Engineer: The target is the PIN domain-containing protein from Sporolactobacillus terrae, and residues are numbered sequentially along each chain.

Target sequence: MKYKIIVDTNVFIHYFFDGDEASSYLIDHIDDFGRFLFSHNTIGELLYILKKISHEYQFTNEDIEDILHSAVDMFLYGKSVSTKLITVDELPVIRDPDDQMFVELAYAGNADYISSDDKRSGLFDLENAPFSCYTPKEFIKDKQ

Starting antibody, heavy-chain and light-chain variable domains: VH: EVQLVQSGAEVKKPGASVKVSCKASGYIFTENYAHWVRQAPGQGLEWMGRILFFTGITNYAQKFQGRVTMTRDTSISTAYMELSRLRSDDTAVYYCARVDMKYWGQGTLVTVSS VL: QSVLTQPPSVSEAPRQRVTISCSGSSSLMASLDIHWYQQLPGKAPKLLIYYDYVRPAGVSDRFSGSKSGTSASLAISGLQSEDEADYYCAAYDESTNQYVFGGGTKLTVL

Predicted structure:
């Protein structure tokens, strides 16, 4: 079965900059699990944050371009979902407003899963959602 | 289909260096790591280190720290491993592995003759 | 000397089930996620199992993994002559930033 998977920005950060094993297994083996979902808001945040962190670490322009190109390739390989028609007042609201866009994407795209490393955001606390939230390691181990 | 093709076998004298290449084809747009693993004749697998392909950040096995250098050229999808100050017990097959060791190159035999 | 210990060899008859162990201290095994590789004679290794029991796409369901206590195990059911190979456990130890292979186990199908 091929799942529709939202990957939180923090997982991509751990993938690109920390060499996190679990994030790497999820992202590099995405075809074993399913397909990325993105909205214009989530890809926009991802590109902004990757560029910001890369500049803070003083990577060369060539390295920054490679990182951003990889993120764009994942976006193009995945499914782009419009959240324009979602009525935000009808969605559950999580604690961290910066992460509400993932809830919007999950409902608009009929996501099966959100993968995130931030247990404080409220994403893990949603009740009765049609999707589940896991860390990368939890997802890899629970979805065999 | 992803394929990893490594450079050819090498014969080196003690004290020399060797640089092995590993080129990916068949496109993997999401791959991050290139790992290097060696295997001496009749022996087990030995991890040498890894390089994050997009950033160039390296993590070397403690045994090889100071003798190994891993680099990459993203424009040709190629990773490199250089091992310096070679000795006879560095004789081994050197493998590259990518996509969290799902894909492996064919191996490169490096012979260090005294 | 690897921190992951495997028996040097195991053997079993065709169509039977065999297990290959990978041992360490209980604290080490609790913190590690164990991966398994198959190496056929003259070939590069192949990933069979990752994260203790997860099977990648394309790997036969005759292969399964488990972990408890001080030990992880690779099980191979319905043994075939094609299963004769060396098998390695491995793990990434985040506390040391080191990837470690076990010493390997040669499987013979008699």
């Amino acid at each position: 079965m091929k799942y529709k998977i939202i990957v939180d920005t923090n997982v991509f950060i751990h993938y690109f900059f920390d060499g996190d094993e679990a994030s790497s297994y999820l992202i590099d083996h995405i075809d074993d699990f399913g397909r990325f979902l993105f909205s214009h808001n989530t890809i926009g945040e991802l590109l902004y944050i990757l560029k910001k962190i890369s500049h803070e670490y003083q990577f060369t322009n060539e390295d920054i371009e490679d990182i951003l190109h990889s993120a764009v390739d994942m976006f193009l390989y995945g499914k782009s979902v419009s959240t324009k028609l979602i009525t935000v007042d009808e969605l559950p609201v999580i604690r961290d407003p910066d992460d509400q866009m993932f809830v919007e994407l999950a409902y608009a795209g009929n996501a099966d899963y959100i993968s995130s490393d931030d247990k404080r955001s409220g994403l893990f606390d949603l009740e009765n959602a049609p999707f589940s939230c896991y860390t990368p390691k939890e997802f890899i181990k629970d979805k065999q | 289909e992803v394929q990893l093709v490594q450079s050819g076998a090498e014969v080196k004298k003690p004290g020399a260096s060797v640089k092995v290449s590993c080129k990916a084809s068949g496109y993997i747009f999401t791959e991050n790591y290139a790992h290097w693993v060696r295997q001496a004749p009749g022996q087990g697998l030995e991890w040498m280190g890894r390089i994050l392909f997009f950033t160039g950040i390296t993590n070397y096995a403690q045994k090889f720290q100071g003798r190994v250098t891993m680099t990459r050229d993203t424009s040709i999808s190629t990773a490199y491993m250089e091992l310096s100050r070679l000795r006879s017990d560095d004789t081994a097959v050197y493998y590259c592995a990518r996509v969290d060791m799902k894909y492996w190159g064919q191996g490169t035999l490096v012979t260090v003759s005294s | 000397q690897s921190v992951l210990t495997q028996p040097p060899s195991v053997s079993e008859a065709p169509r039977q089930r065999v297990t290959i162990s990978c041992s360490g201290s209980s604290s080490l095994m609790a913190s590690l996620d164990i991966h398994w590789y198959q190496q056929l004679p003259g070939k590069a290794p192949k990933l069979l199992i990752y994260y203790d029991y997860v099977r990648p796409a394309g790997v036969s369901d005759r292969f399964s993994g488990s972990k408890s206590g001080t030990s992880a195990s690779l099980a191979i059911s319905g043994l075939q002559s094609e299963d004769e190979a060396d098998y390695y456990c491995a793990a990434y130890d985040e506390s040391t930033n080191q990837y470690v292979f076990g010493g390997g186990t040669k499987l013979t199908v008699l």

Analyst: Nobody has measured binding here; every structure and every effect we discuss is the output of a structure prediction model.

Engineer: What does the mutant with heavy-chain Y33H + light-chain D33R + light-chain Y92I do, relative to the starting design?

Analyst: Predicted binding is reduced, so the starting design remains the parent sequence. In CDR-L1, light-chain Asp33 forms salt bridges with the target's Lys137 and Lys141; Arg33 loses both and only grazes the target's Glu21. A positive charge probably suits that lysine pair badly. In CDR-H1, His33 keeps Tyr33's hydrogen bond to the backbone of the target's Gly19 but no longer packs on Ser24. In CDR-L3, Ile92 packs on Glu21, which Tyr92 only brushed.

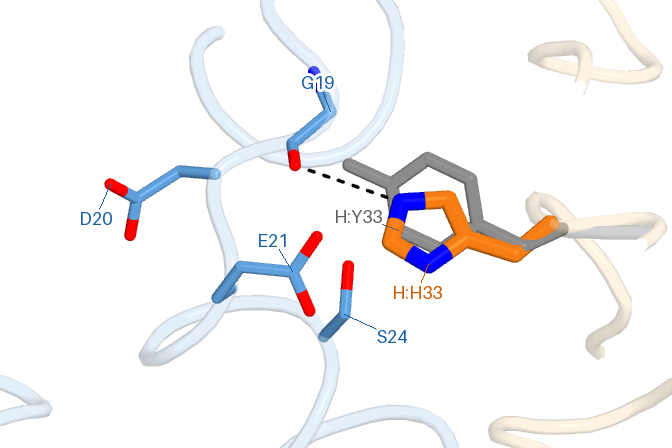
Heavy-chain Y33H near the target's Gly19, Asp20, Glu21 and Ser24, with the old side chain in gray, the new one in orange and target residues in blue. Dashes in these pictures mark polar contacts in a single prediction; the discussion ignores those that don't recur across predictions.

Engineer: And three light-chain substitutions together, Y53N + Y92F + Y99I?

Analyst: This mutant is a poorer predicted binder than the parent sequence, which stays unchanged. Tyr53, in CDR-L2, packs on the target's Lys141, whereas Asn53 makes only slight contact with Gln144. The smaller side chain probably covers less of the target. In CDR-L3, Phe92 gains packing on Glu21, while Ile99 loses the light touch Tyr99 had there. The three effects can't be separated.

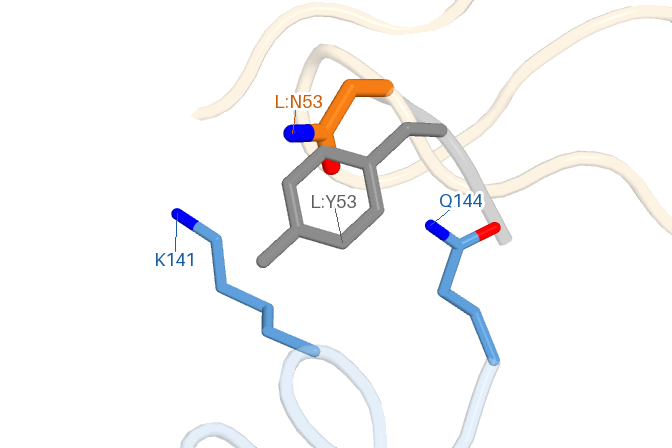
Light-chain Y53N, shown with the target's Lys141 and Gln144.

Engineer: Next, heavy-chain T30P + heavy-chain N32I + light-chain Y53F.

Analyst: Predicted binding is reduced again, and the parent sequence is kept. In CDR-H1, the side chain of heavy-chain Asn32 hydrogen-bonds to the backbone of the target's Tyr15, and its own backbone bonds to Asp28. Ile32 has neither bond, though it packs on Tyr15, Phe16 and Ser24. A greasy side chain can't replace the polar one's hydrogen bond, which may be part of the cost. Pro30 gains a backbone hydrogen bond to Tyr15 and packing on Ser70, and light-chain Phe53 keeps Lys141 while adding Gln144.

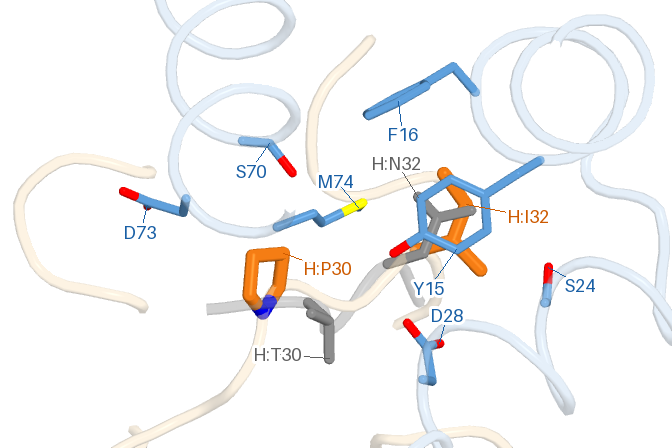
Heavy-chain N32I and T30P beside the target's Tyr15, Phe16, Ser24, Asp28, Ser70, Asp73 and Met74.

Engineer: What if heavy-chain position 32 loses its side chain altogether, in N32G + V99D?

Analyst: Predicted binding is essentially unchanged, and the parent sequence stays in place. Gly32 gives up Asn32's hydrogen bonds and barely meets Tyr15. In CDR-H3, Val99 packs on the target's Asp28 and His29; Asp99 keeps only Asp28, where it sets one negative charge near another. Elsewhere, heavy-chain Arg50 gains a salt bridge with the target's Glu21, which may offset some of the loss.

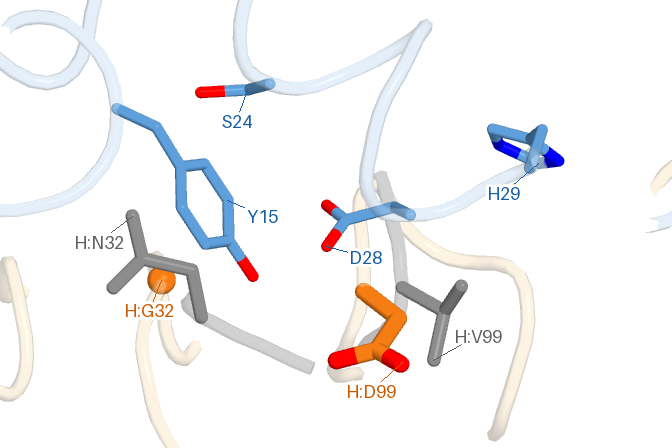
Heavy-chain V99D and N32G, with the target's Tyr15, Ser24, Asp28 and His29.

Engineer: Y33H returns, this time as heavy-chain Y33H + D100V. How does that pair do?

Analyst: Predicted binding is improved, and both substitutions enter the parent sequence. In CDR-H3, Asp100 lies close to the target's Asp28, a like charge. Val100 removes that charge and packs on Ser24, Tyr25 and Asp28, at the price of a hydrogen bond to Tyr25's backbone. Losing the repulsion is a likely benefit. His33 keeps its bond to Gly19's backbone and adds one to Ser24, so the credit can't be assigned to either change alone.

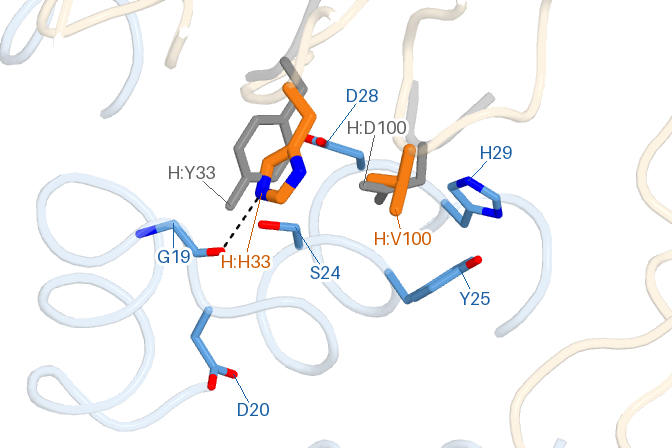
Heavy-chain D100V and Y33H around the target's Gly19, Asp20, Ser24, Tyr25, Asp28 and His29.

Engineer: On that new parent sequence, what about larger hydrophobic groups on the heavy chain: T30F + N32L + T55W?

Analyst: It is a far poorer predicted binder, so none of the three is kept. Thr30 hydrogen-bonds to the target's Tyr15 and packs on Ile27, Asp28 and Met74; Phe30 retains only Met74 and a backbone bond to Tyr15. Leu32 packs on Tyr15 and Phe16 but loses both of Asn32's hydrogen bonds. In CDR-H2, Trp55 trades Thr55's contact with Ile67 for Tyr57. The added bulk perhaps fits poorly, but the set doesn't show which change matters most.

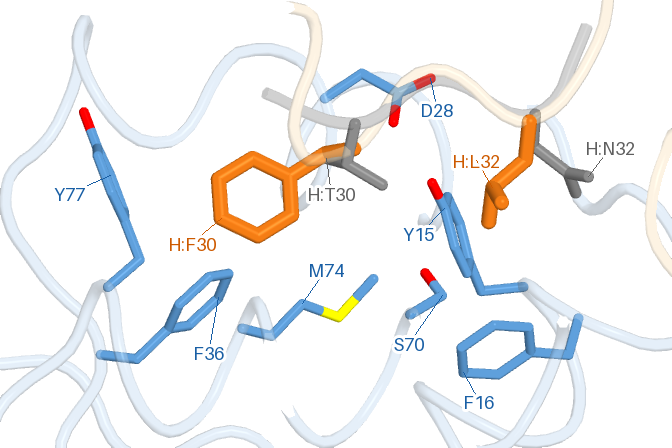
Heavy-chain T30F and N32L near the target's Tyr15, Phe16, Asp28, Phe36, Ser70, Met74 and Tyr77.

Engineer: Then the opposite, smaller side chains: heavy-chain L52V + heavy-chain F54L + light-chain Y51S.

Analyst: Predicted binding is sharply reduced, and the parent sequence is unaltered. Light-chain Tyr51, in CDR-L2, packs on the target's Glu21, Ala22, Lys137, Ile140 and Lys141, with hydrogen bonds to Glu21 and Ala22's backbone. Ser51 retains only a faint contact with Lys141. In CDR-H2, Leu54 keeps Phe16 but drops Phe54's packing on Tyr15 and Ser70, and Val52 loses Leu52's contact with Gly19. Lost contact area is the likely common thread.

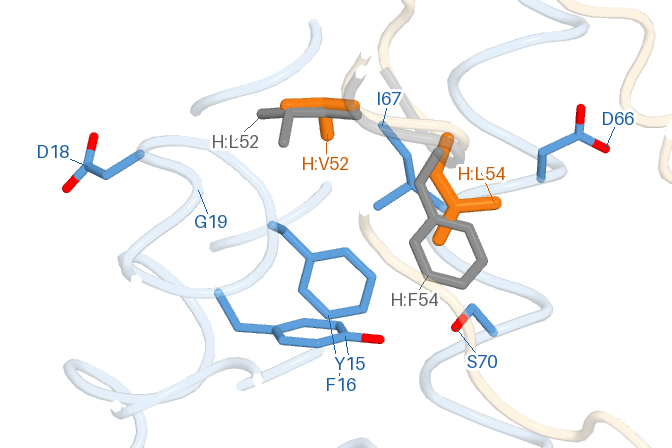
Heavy-chain F54L and L52V, with the target's Tyr15, Phe16, Asp18, Gly19, Asp66, Ile67 and Ser70.

Engineer: How does heavy-chain K102I + light-chain Y92W + light-chain E94K compare?

Analyst: This mutant is a better predicted binder, and all three substitutions join the parent sequence. In CDR-L3, Glu94 sits near the target's Asp20, negative beside negative; Lys94 forms a salt bridge there instead. That reversal of charge plausibly helps. In CDR-H3, Ile102 keeps Lys102's packing on His29 and adds Tyr25. Trp92 still only skims Glu21.

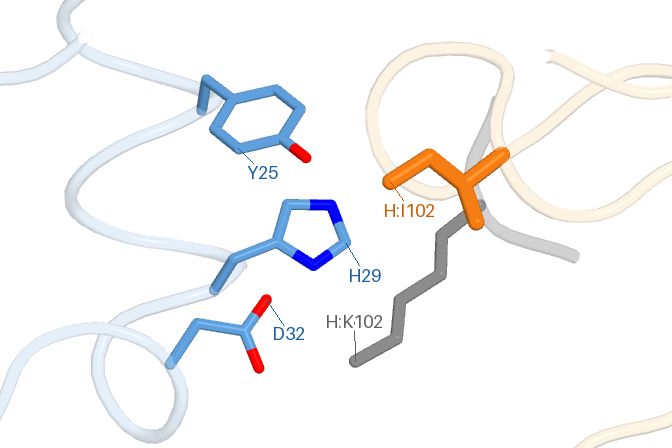
Heavy-chain K102I facing the target's Tyr25, His29 and Asp32.

Engineer: From there, heavy-chain R50L + light-chain Y99E?

Analyst: Predicted binding is reduced, and the parent sequence holds. In CDR-H2, heavy-chain Arg50 hydrogen-bonds to the backbone of the target's Asp18 and Gly19; Leu50 has no steady contact. Leucine's side chain cannot hydrogen-bond, a probable part of the loss. Light-chain Glu99 also places a negative charge near Glu21, so the blame may be shared.

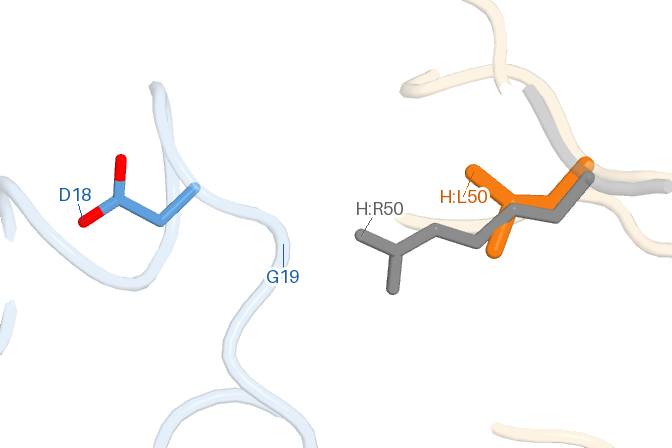
Heavy-chain R50L by the target's Asp18 and Gly19.

Engineer: Now three heavy-chain changes, I28T + F54H + V99S.

Analyst: Predicted binding is improved, and the parent sequence takes up all three. His54 keeps Phe54's packing on the target's Tyr15, Phe16 and Ser70, adds Met74, and gains hydrogen bonds to Tyr15 and Ser70. An aromatic ring that is also polar seems to suit this patch. In CDR-H3, Ser99 hydrogen-bonds to His29 through its side chain, replacing Val99's packing and backbone bond. Thr28, in CDR-H1, makes only faint contact with Asp31 and Tyr77.

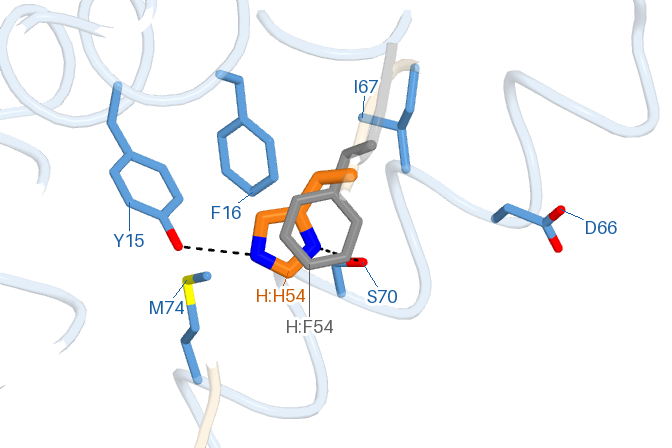
Heavy-chain F54H among the target's Tyr15, Phe16, Asp66, Ile67, Ser70 and Met74.

Engineer: What happens with light-chain Y50S + Y51W + Y53F?

Analyst: Predicted binding is unchanged, near enough, and the parent sequence stands. Framework residue Tyr50 packs on the target's Tyr25 and Ile140 and hydrogen-bonds to Tyr25 and Gln144; Ser50 loses all of that. Trp51 covers the same five residues as Tyr51 but drops the bond to Ala22's backbone. Phe53 keeps Lys141 and loses a hydrogen bond to Asp142. The contacts don't explain why these losses cost so little.

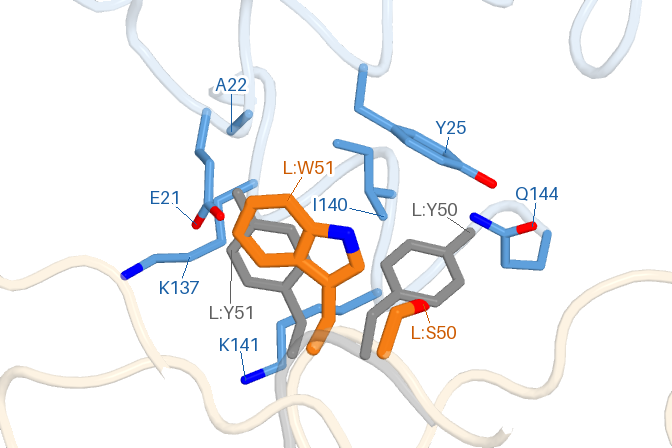
Light-chain Y51W and Y50S, with the target's Glu21, Ala22, Tyr25, Lys137, Ile140, Lys141 and Gln144.

Engineer: And heavy-chain L52I + light-chain D33S + light-chain V54L?

Analyst: It is a poorer predicted binder, so the parent sequence is retained. Light-chain Ser33 has no steady contact, and Asp33's salt bridge with the target's Lys137 disappears. An uncharged side chain can't replace it, a likely factor. In CDR-L2, Leu54 shifts from Lys141 to Ile140 and Gln144. Heavy-chain Ile52 keeps Gly19 and adds Asp18, so its contacts show no obvious harm.

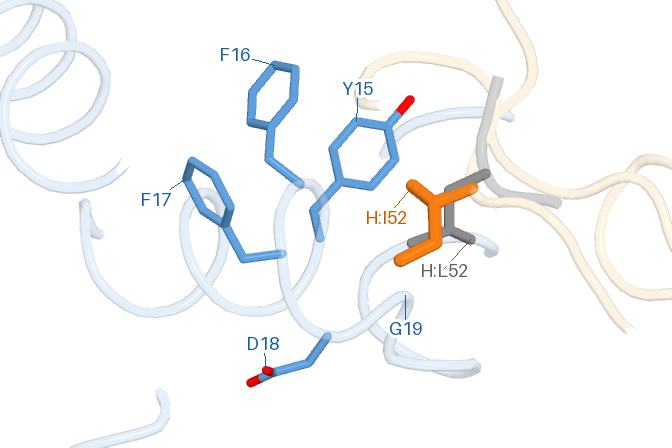
Heavy-chain L52I close to the target's Tyr15, Phe16, Phe17, Asp18 and Gly19.

Engineer: What about heavy-chain N32V + heavy-chain H54E + light-chain Y51K?

Analyst: Predicted binding falls sharply, and the parent sequence is kept. The model cannot place this mutant reliably on the target, so there are no new contacts to interpret. What is at stake is clear: Asn32's hydrogen bonds, His54's contacts with Tyr15, Phe16, Ser70 and Met74, and Tyr51's broad packing. Lys51 would put a positive charge near the target's Lys137 and Lys141, one possible source of trouble.

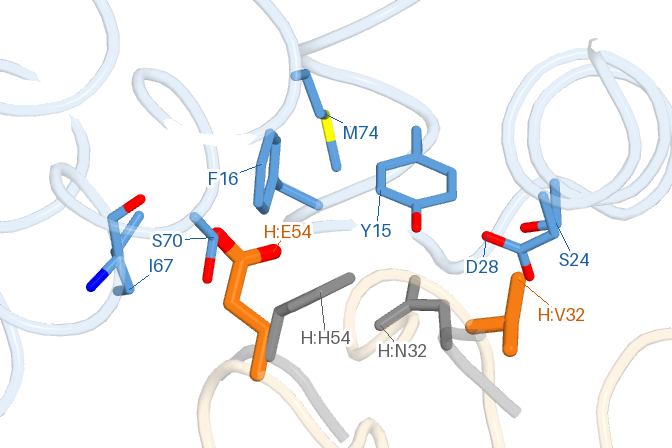
Heavy-chain H54E and N32V laid onto the earlier design's pose, near the target's Tyr15, Phe16, Ser24, Asp28, Ile67, Ser70 and Met74.

Engineer: Heavy-chain E31D + I102K restores the original lysine at 102. Does that matter?

Analyst: Hardly: predicted binding is unchanged, and the parent sequence keeps Glu31 and Ile102. Lys102 still packs on the target's His29 but loses Tyr25. Asp31, in CDR-H1, sits near Asp28, a like charge, where Glu31 made only slight contact. Neither shift appears to weigh much.

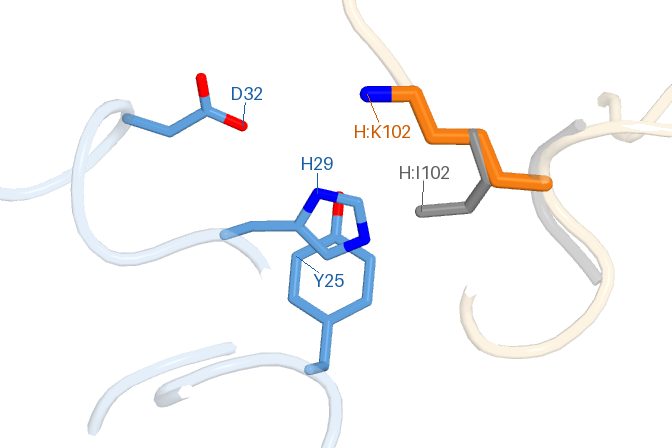
Heavy-chain I102K, drawn with the target's Tyr25, His29 and Asp32.

Engineer: Which design stands as the best overall?

Analyst: The parent sequence as it now is, a far better predicted binder than the starting design. It carries heavy-chain I28T + Y33H + F54H + V99S + D100V + K102I and light-chain Y92W + E94K.

Final antibody, heavy-chain and light-chain variable domains: VH: EVQLVQSGAEVKKPGASVKVSCKASGYTFTENHAHWVRQAPGQGLEWMGRILFHTGITNYAQKFQGRVTMTRDTSISTAYMELSRLRSDDTAVYYCARSVMIYWGQGTLVTVSS VL: QSVLTQPPSVSEAPRQRVTISCSGSSSLMASLDIHWYQQLPGKAPKLLIYYDYVRPAGVSDRFSGSKSGTSASLAISGLQSEDEADYYCAAWDKSTNQYVFGGGTKLTVL

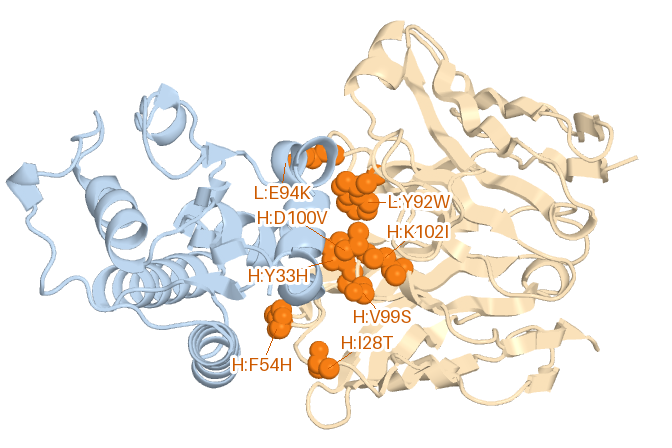
The whole final complex, with the target in pale blue, the binder in pale orange and the side chains that differ from the start as orange spheres.

Engineer: So what does this target want from a binder?

Analyst: The predictions favor a broad aromatic at light-chain 51: Tyr and Trp hold up, while sets containing Ser or Lys fall sharply. At heavy-chain 54 they favor an aromatic, with His, which adds hydrogen bonds, in an improved set and Leu and Glu in sharply reduced ones.

Charge should complement the target. Light-chain 33 is best left acidic, facing Lys137; Arg and Ser both appear in weakened sets. Lys at light-chain 94 suits Asp20, and uncharged Val at heavy-chain 100 avoids crowding Asp28, though both arrived with other changes.

On the heavy chain, Arg50 is worth keeping for its hydrogen bonds to the target's backbone. Asn32 looks better than Ile, Leu or Val, yet the set with Gly is neutral, so it may not be essential. Position 102 tolerates Ile or Lys.

What to avoid, as far as these combined substitutions can tell, is shrinking light-chain 51 or heavy-chain 54, putting positive charge beside Lys137 and Lys141, and trading hydrogen-bonding side chains in CDR-H1 for greasy ones.